# Mutating a nanobody against a Desulfobacterales coiled coil protein

The target is a coiled coil domain-containing protein from Desulfobacterales.

Target sequence, possibly a single domain: MGEIMETKDSYLKKMKAKFDDLNYKWNIERNKLEAKAQKVKVEVKKKFEEKLENIEERREQMRQKLDQIDNASVEVWSDIKEGVDRAWQSLNEAIKKARSYFD

Starting nanobody, numbered sequentially along the chain: QVQLVESGGGLVQPGGSLRLSCAASGRTDDLDSISYMAWFRQAPGQGLEAVATIRLSDGSTYYADSVKGRFTISRDNSKNTLYLQMNSLRAEDTAVYYCAAYKRYSSYPDYWGQGTLVTVSS

Structure prediction before any mutation:
């Protein structure tokens, strides 16, 4: 029994929707965490701000990967797909670490 | 380009209510690129605080703990006007209120209004 092949358009639509949802929810949560960071020591706030920078780097990498696959031909997009999946996982990991910083 | 213009600010007594409006205008393609909108506020000598957010795709909302249960964010069916209904106002709600809009995938607001002053006198 063969697997159902995912098209470029189906994969891209799915990943763009996931990324949009993640961006919305993270922007809300970041605002809350930044408010908490105003009330802590400078060195603790600085380490939190480093996590924010890392997340922004991962968001930009994800955006670039989606652009790369969006511009790829149907013949080569699957070669790029794994890179998109890894960028997604990396972004989620970075957010998880930042979310737990003030636990 | 999108222009955001707030209105409805003013002087109100504690316990009172006020409704802020934010009119969005611009090219249709630019307006359609907006993913969500928010109200921010800035009290004298303080940083910006996100007060309320609405996601345009499904109408889901978020409120800061400081205003939850007292403030309601909404928009009309035309999708060109954002509202903030502010009830049970307190002195600490005194601030300049800003309307903001985000494009899809943006980390920070792409568009800001000029702000409208709300003063709650005690």
């Amino acid at each position: 029994m063969g697997e159902i092949m995912e098209t470029k358009d189906s994969y891209l639509k799915k990943m763009k929707a996931k990324f949009d949802d993640l961006n919305y929810k993270w922007n809300i949560e970041r605002n809350k965490l930044e408010a908490k960071a105003q009330k802590v020591k400078v060195e603790v706030k600085k380490k939190f701000e480093e996590k924010l920078e890392n997340i922004e780097e991962r968001r930009e990498q994800m955006r670039q990967k989606l652009d790369q696959i969006d511009n790829a031909s149907v013949e080569v997009w699957s070669d790029i797909k794994e890179g998109v999946d890894r960028a997604w996982q990396s972004l989620n990991e970075a957010i998880k670490k930042a979310r737990s910083y003030f636990d | 380009q999108v222009q955001l213009v707030e209105s409805g600010g003013g002087l109100v007594q504690p316990g009172g209510s006020l409704r802020l409006s934010c009119a969005a205008s611009g090219r249709t393609d630019d307006l359609d690129s907006i993913s969500y909108m928010a109200w921010f506020r800035q009290a004298p000598g303080q940083g910006l605080e996100a007060v309320a957010t609405i996601r345009l795709s499904d109408g889901s909302t978020y409120y800061a703990d400081s205003v939850k249960g007292r403030f309601t964010i909404s928009r009309d069916n035309s999708k060109n006007t954002l509202y903030l209904q502010m009830n049970s106002l307190r002195a600490e709600d005194t601030a300049v209120y800003y309307c903001a809009a985000y494009k899809r995938y943006s980390s920070y607001p792409d568009y800001w209004g000029q702000g409208t002053l709300v003063t709650v006198s005690s």

Nothing here has been measured in the lab: the structures and all effects on binding are computed predictions.

## 1. Tyrosine in place of Arg55

With tyrosine in place of Arg55 in CDR2, the nanobody is predicted to bind more tightly. The arginine forms salt bridges with the target's Asp20 and Asp21 and rests against Asp21 and Tyr24. Tyrosine lies against all of these, hydrogen bonding to Asp20 and the backbone of Asp21. Hydrogen bonds also appear from binder Thr53 to target Tyr24 and from the binder's Ser106 backbone to target Asn23.

Although this patch is acidic, covering it with a ring seems to be worth more than matching its charge. This design becomes the current lead.

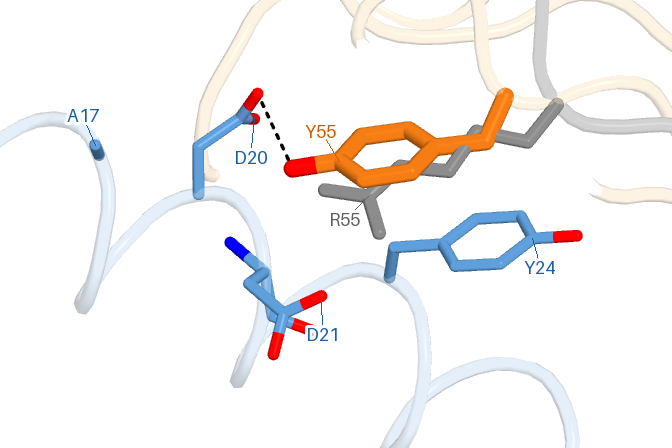
Tyrosine in place of Arg55, with the old side chain gray, the new one orange, and target Ala17, Asp20, Asp21 and Tyr24 blue. The close-ups each come from a single predicted structure, whose polar contacts are dashed; only those that persist from model to model count as bonds in the text.

## 2. Asparagine in place of Ser35

Asparagine in place of Ser35 in CDR1 is predicted to be very harmful. Serine hydrogen bonds to target Asp20, whereas asparagine only grazes it. Nearby, binder Thr53 loses its bond to target Tyr24, and binder Tyr55 loses some contact with target Asp20 and Asp21. The longer amide probably fits poorly and unsettles its neighbors.

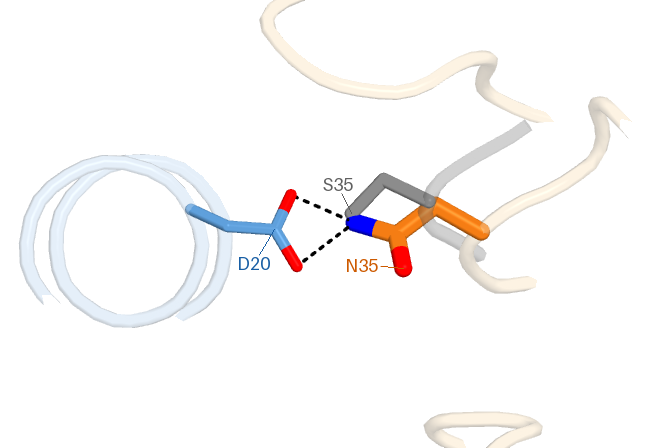
Asparagine in place of Ser35, beside target Asp20.

## 3. Valine in place of Ser107

Putting valine in place of Ser107 in CDR3 greatly reduces predicted binding. The serine hydroxyl hydrogen bonds to the target's Glu56 and Arg59. Valine keeps the backbone bond to target Arg30 and sits against Asn23, Asn27 and Arg59, but it has no hydroxyl to offer. Binder Tyr36 also loses its bond to target Asn27. Nonpolar contact appears to be a poor substitute in such polar surroundings.

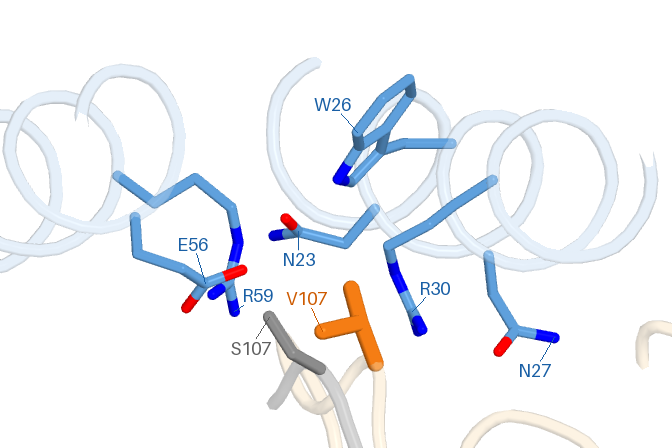
Valine in place of Ser107, among target Asn23, Asn27, Arg30, Glu56 and Arg59.

## 4. Lysine in place of Tyr55, tyrosine in place of Arg104

Lysine in place of Tyr55, together with tyrosine in place of Arg104 in CDR3, gives a poorer predicted binder than the current lead. Lysine restores the salt bridges to target Asp20 and Asp21 but packs only against Tyr24. At binder position 104, tyrosine leans on target Asp20 just as arginine does. The result fits a preference for a ring at 55, though either mutation could be responsible.

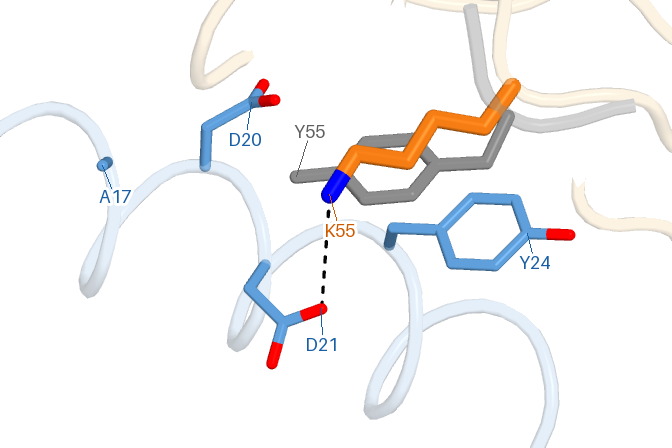
Lysine in place of Tyr55, facing target Asp20, Asp21 and Tyr24.

## 5. Valine in place of Tyr55

The design with valine in place of Tyr55 is predicted to bind much more weakly. Valine still meets target Tyr24 but gives up the tyrosine's contacts with Asp20 and Asp21. The binder's Ser35 and Thr53 lose their hydrogen bonds too, and a new salt bridge from binder Arg104 to target Asp20 does not compensate. Valine is probably too short to span the patch.

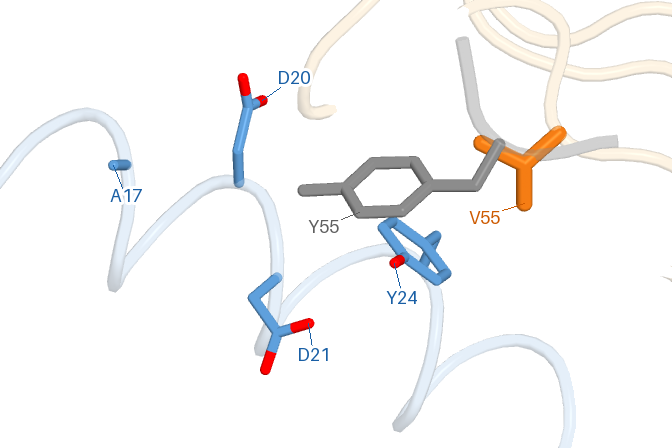
Valine in place of Tyr55, with target Asp20, Asp21 and Tyr24.

## 6. Arginine in place of Tyr36, lysine in place of Ser107

Predicted binding is sharply reduced by arginine in place of Tyr36 in CDR1 plus lysine in place of Ser107. In the current lead, Tyr36 lies against target Tyr24 and hydrogen bonds to Asn27, while Ser107 bonds to target Arg30, Glu56 and Arg59. The variant cannot be placed reliably on the target, so its contacts are unknown and neither mutation can be singled out.

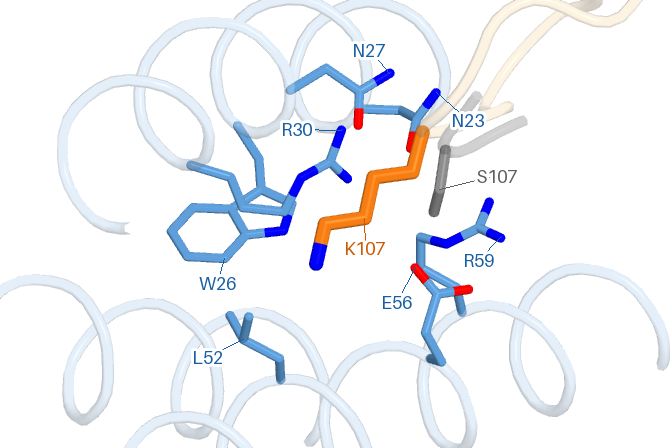
Lysine in place of Ser107, overlaid on the current lead's pose near target Asn27, Arg30, Glu56 and Arg59.

## 7. Lysine in place of Ser35, histidine in place of Tyr55

Combining lysine in place of Ser35 with histidine in place of Tyr55 makes a far poorer predicted binder. Lysine loses the serine's bond to target Asp20 and finds no lasting partner, despite the acidic residues nearby. Histidine, with its smaller ring, retains only the contact with target Tyr24. Both positions let go of Asp20, so both may contribute, even though binder Arg104 gains a salt bridge to it.

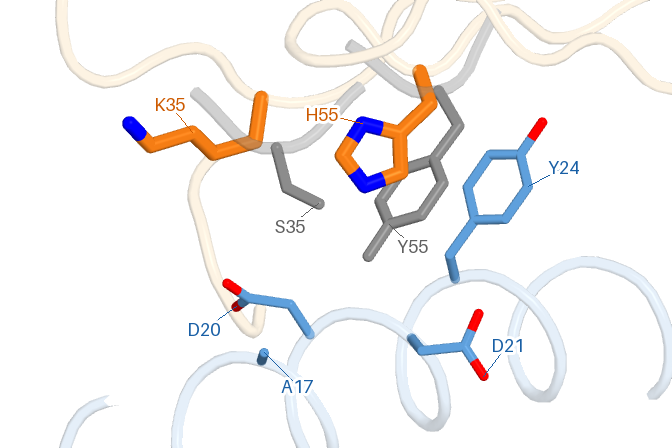
Histidine in place of Tyr55 and lysine in place of Ser35, near target Asp20, Asp21 and Tyr24.

## 8. Glycine in place of Ser106

Glycine in place of Ser106 in CDR3 is predicted to be harmful. The serine's backbone hydrogen bonds to target Asn23 and Asn27, and glycine keeps only the bond to Asn27. A side chain can matter even when the backbone makes the contacts: glycine may leave the loop too flexible to hold its shape.

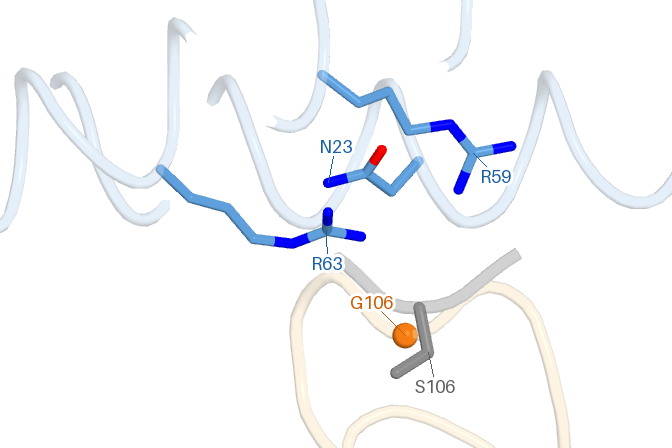
Glycine in place of Ser106, with target Asn23, Arg59 and Arg63.

## 9. Phenylalanine in place of Tyr36, arginine in place of Tyr105

With phenylalanine in place of Tyr36 and arginine in place of Tyr105 in CDR3, the nanobody is predicted to bind far more weakly. Phenylalanine lacks the hydroxyl that bonds to target Asn27. Arginine replaces a ring that rests on target Phe19 and Asp20, at a position whose backbone bonds to target Arg59. Either change could be costly, but the model finds no dependable binding arrangement to show which.

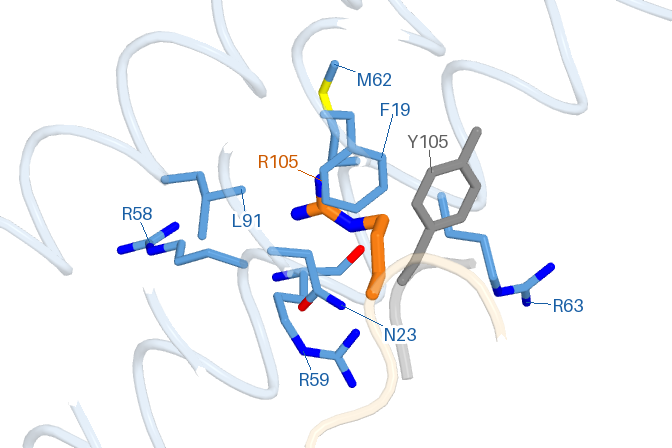
Arginine in place of Tyr105, overlaid on the current lead's pose near target Phe19, Asn23, Arg59 and Arg63.

## 10. Alanine in place of Tyr55

Alanine in place of Tyr55 leaves predicted binding greatly reduced. Like valine, it touches target Tyr24 but no longer reaches Asp20 or Asp21. The binder's Ser35, Thr53 and Ser106 also lose hydrogen bonds, which suggests that the ring helps seat the surrounding interface as well as making its own contacts.

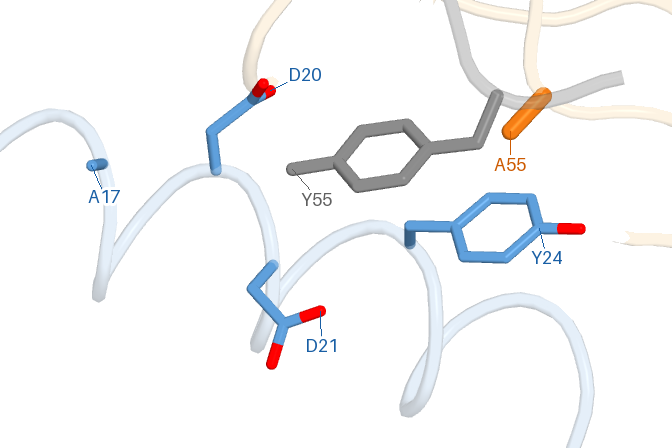
Alanine in place of Tyr55, opposite target Asp20, Asp21 and Tyr24.

## 11. Glycine in place of Ser106, valine in place of Ser107

Glycine in place of Ser106 and valine in place of Ser107 are together predicted to be very harmful. Glycine now loses the backbone bonds to target Asn23 and Asn27. Valine again trades hydrogen bonds with target Glu56 and Arg59 for packing against Asn23, Asn27 and Arg59. Each mutation is unfavorable alone, and neither rescues the other.

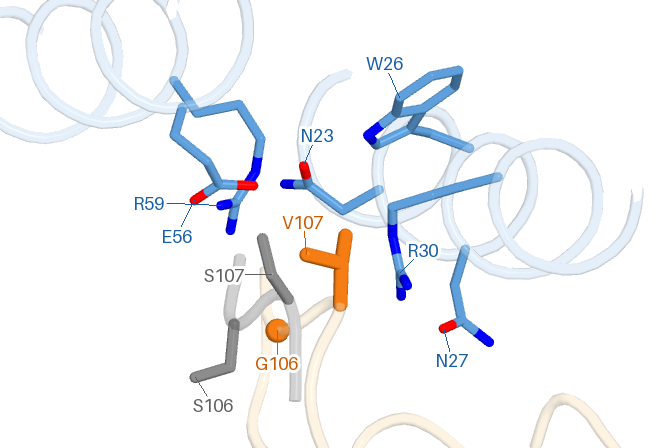
Valine in place of Ser107 and glycine in place of Ser106, among target Asn23, Asn27, Arg30, Glu56 and Arg59.

## 12. Serine in place of Thr53, glutamate in place of Ser107

Serine in place of Thr53 in CDR2, paired with glutamate in place of Ser107, yields a much poorer predicted binder. Serine preserves the threonine's hydrogen bond to target Tyr24. Glutamate keeps the backbone bond to target Arg30, but loses the bonds to Glu56 and Arg59 and presses its negative charge against Glu56. Repulsion is the likelier explanation, although the mutations are not tested separately.

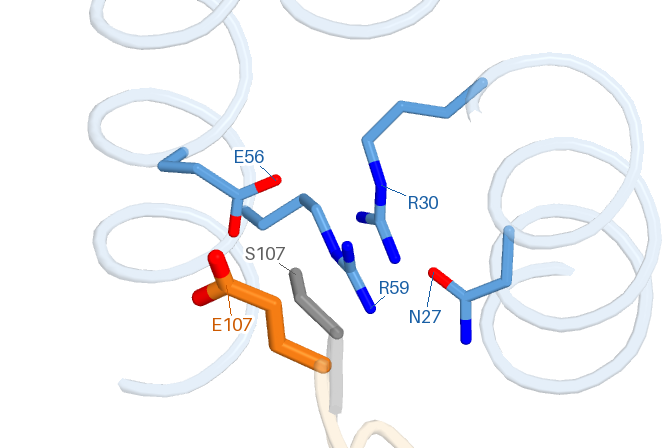
Glutamate in place of Ser107, beside target Asn27, Arg30, Glu56 and Arg59.

## 13. Aspartate in place of Ser106

Aspartate in place of Ser106 strongly reduces predicted binding. It gains a salt bridge to target Arg63 but gives up the backbone bonds to Asn23 and Asn27. The backbone of binder Tyr105 picks up target Asn23, while binder Thr53 and Tyr55 each lose contact elsewhere. The new charge pair seems to come at the expense of the loop's fit.

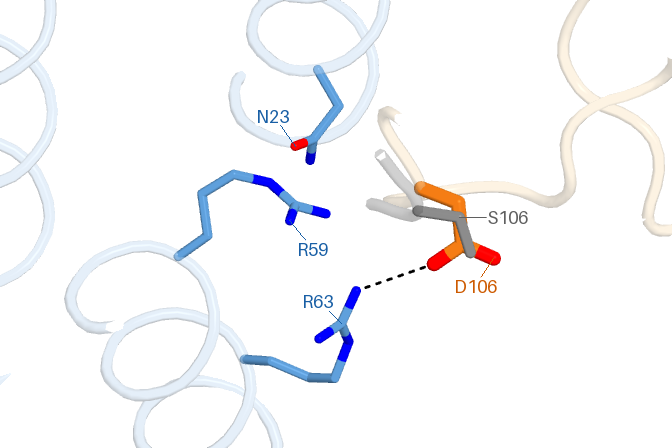
Aspartate in place of Ser106, with target Asn23, Arg59 and Arg63.

## 14. Phenylalanine in place of Tyr55 and of Tyr108

With phenylalanine in place of both Tyr55 in CDR2 and Tyr108 in CDR3, predicted binding is improved. Phe55 loses the tyrosine's hydrogen bonds yet still covers target Asp20, Asp21 and Tyr24, and binder Thr53 adds packing against Tyr24. Phe108 only brushes target Arg30, on which Tyr108 rests.

The hydroxyl at 55 therefore looks dispensable as long as the ring stays. The contacts do not clearly explain the gain, and neither mutation can be credited alone. Both are carried forward in what is now the current lead.

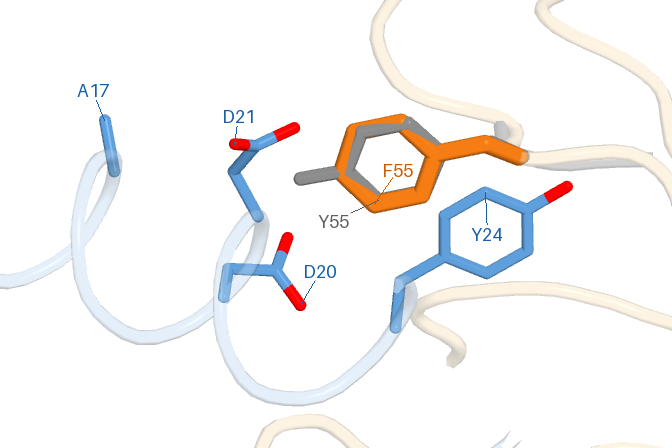
Phenylalanine in place of Tyr55, facing target Asp20, Asp21 and Tyr24.

## 15. Aspartate in place of Ser106, revisited

In the new lead, aspartate in place of Ser106 is again predicted to be very harmful. Serine's backbone still bonds to target Asn23 and Asn27 here, but the variant has no trustworthy modelled complex to compare. Disruption of those bonds, as in design 13, is a plausible cause.

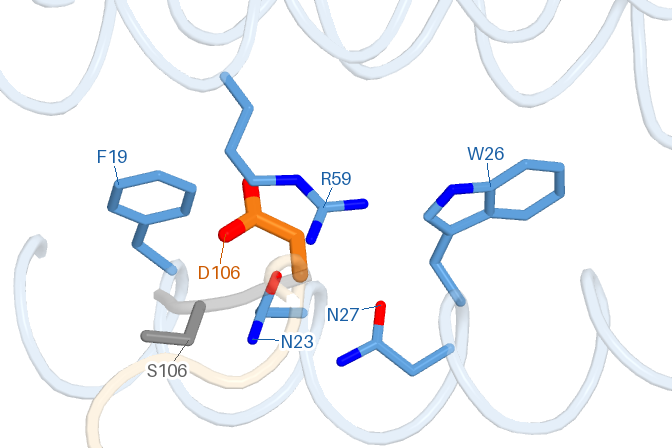
Aspartate in place of Ser106, overlaid on the current lead's pose near target Phe19, Asn23, Asn27 and Arg59.

## 16. Histidine in place of Tyr102

Histidine in place of Tyr102 in CDR3 makes a far poorer predicted binder. The tyrosine has only a glancing contact with target Asn27, and the variant's position on the target is uncertain, so contacts do not explain the loss. Tyr102 may instead support the shape of its own loop.

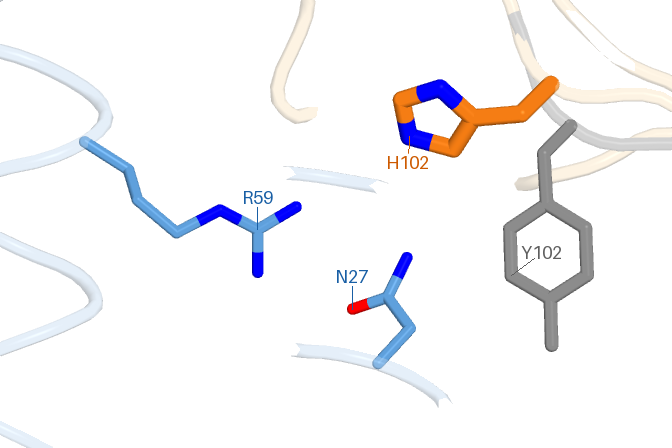
Histidine in place of Tyr102, with target Asn27 and Arg59.

## 17. Tyrosine in place of Ser107

A nanobody with tyrosine in place of Ser107 is predicted to bind much more weakly. The ring lies against target Arg30, Glu56 and Arg59, but the serine's hydrogen bonds to them are gone. Binder Ser106 also loses its bond to target Asn23. The bulk that suits position 55 appears to crowd this site.

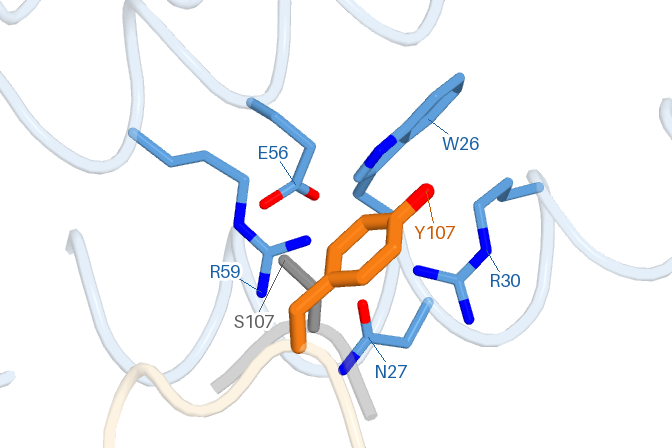
Tyrosine in place of Ser107, among target Arg30, Glu56 and Arg59.

## 18. Valine in place of Ser107, revisited

Valine in place of Ser107 greatly reduces predicted binding in this lead as well. The nanobody shifts on the target, and valine merely rests against target Arg59, without the serine's bonds to Arg30, Glu56 and Arg59. Binder Ser35 and Ser106 lose their hydrogen bonds too, suggesting that Ser107 helps anchor the whole interface.

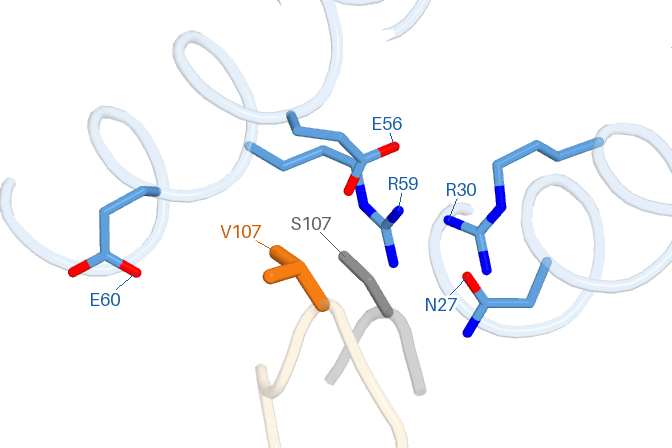
Valine in place of Ser107, near target Asn27, Arg30, Glu56, Arg59 and Glu60.

## The resulting nanobody

Design 14 is the best overall, with phenylalanine in place of both Arg55 and Tyr108 of the starting sequence. It is predicted to bind much more tightly than the start, and its interface is modelled with confidence.

Final sequence: QVQLVESGGGLVQPGGSLRLSCAASGRTDDLDSISYMAWFRQAPGQGLEAVATIFLSDGSTYYADSVKGRFTISRDNSKNTLYLQMNSLRAEDTAVYYCAAYKRYSSFPDYWGQGTLVTVSS

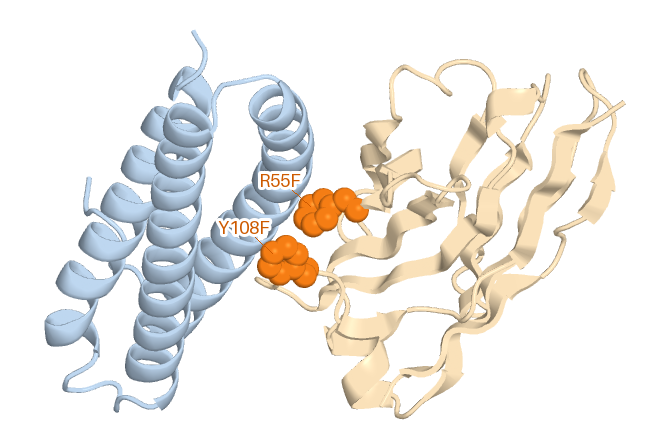
The whole final complex, with the target pale blue, the binder pale orange, and side chains that differ from the start as orange spheres.

## What this target wants from a binder

On the helical patch formed by target Asp20, Asp21 and Tyr24, the predictions favor a large, neutral ring at binder position 55, either phenylalanine or tyrosine. Small side chains fare much worse, and salt bridges from arginine or lysine show no advantage. Around the ring, the favored designs keep Ser35 bonded to target Asp20, Thr53 bonded to target Tyr24, and Tyr36 spanning target Tyr24 and Asn27.

In CDR3, the predictions favor small polar side chains. Ser106 presents its backbone to target Asn23 and Asn27, and Ser107 bonds to target Arg30, Glu56 and Arg59. Tyr102 appears worth keeping despite its light contact, whereas position 108 can do without its hydroxyl. The best design also retains Tyr62 against target Ile28 and Lys32, Arg104 against target Asp20, and Tyr105 against target Phe19 and Asp20, though none of these is tested alone.

The predictions argue against larger residues at binder positions 35 and 107, against glycine or aspartate at 106, and against gaining a salt bridge at the cost of close packing or backbone hydrogen bonds.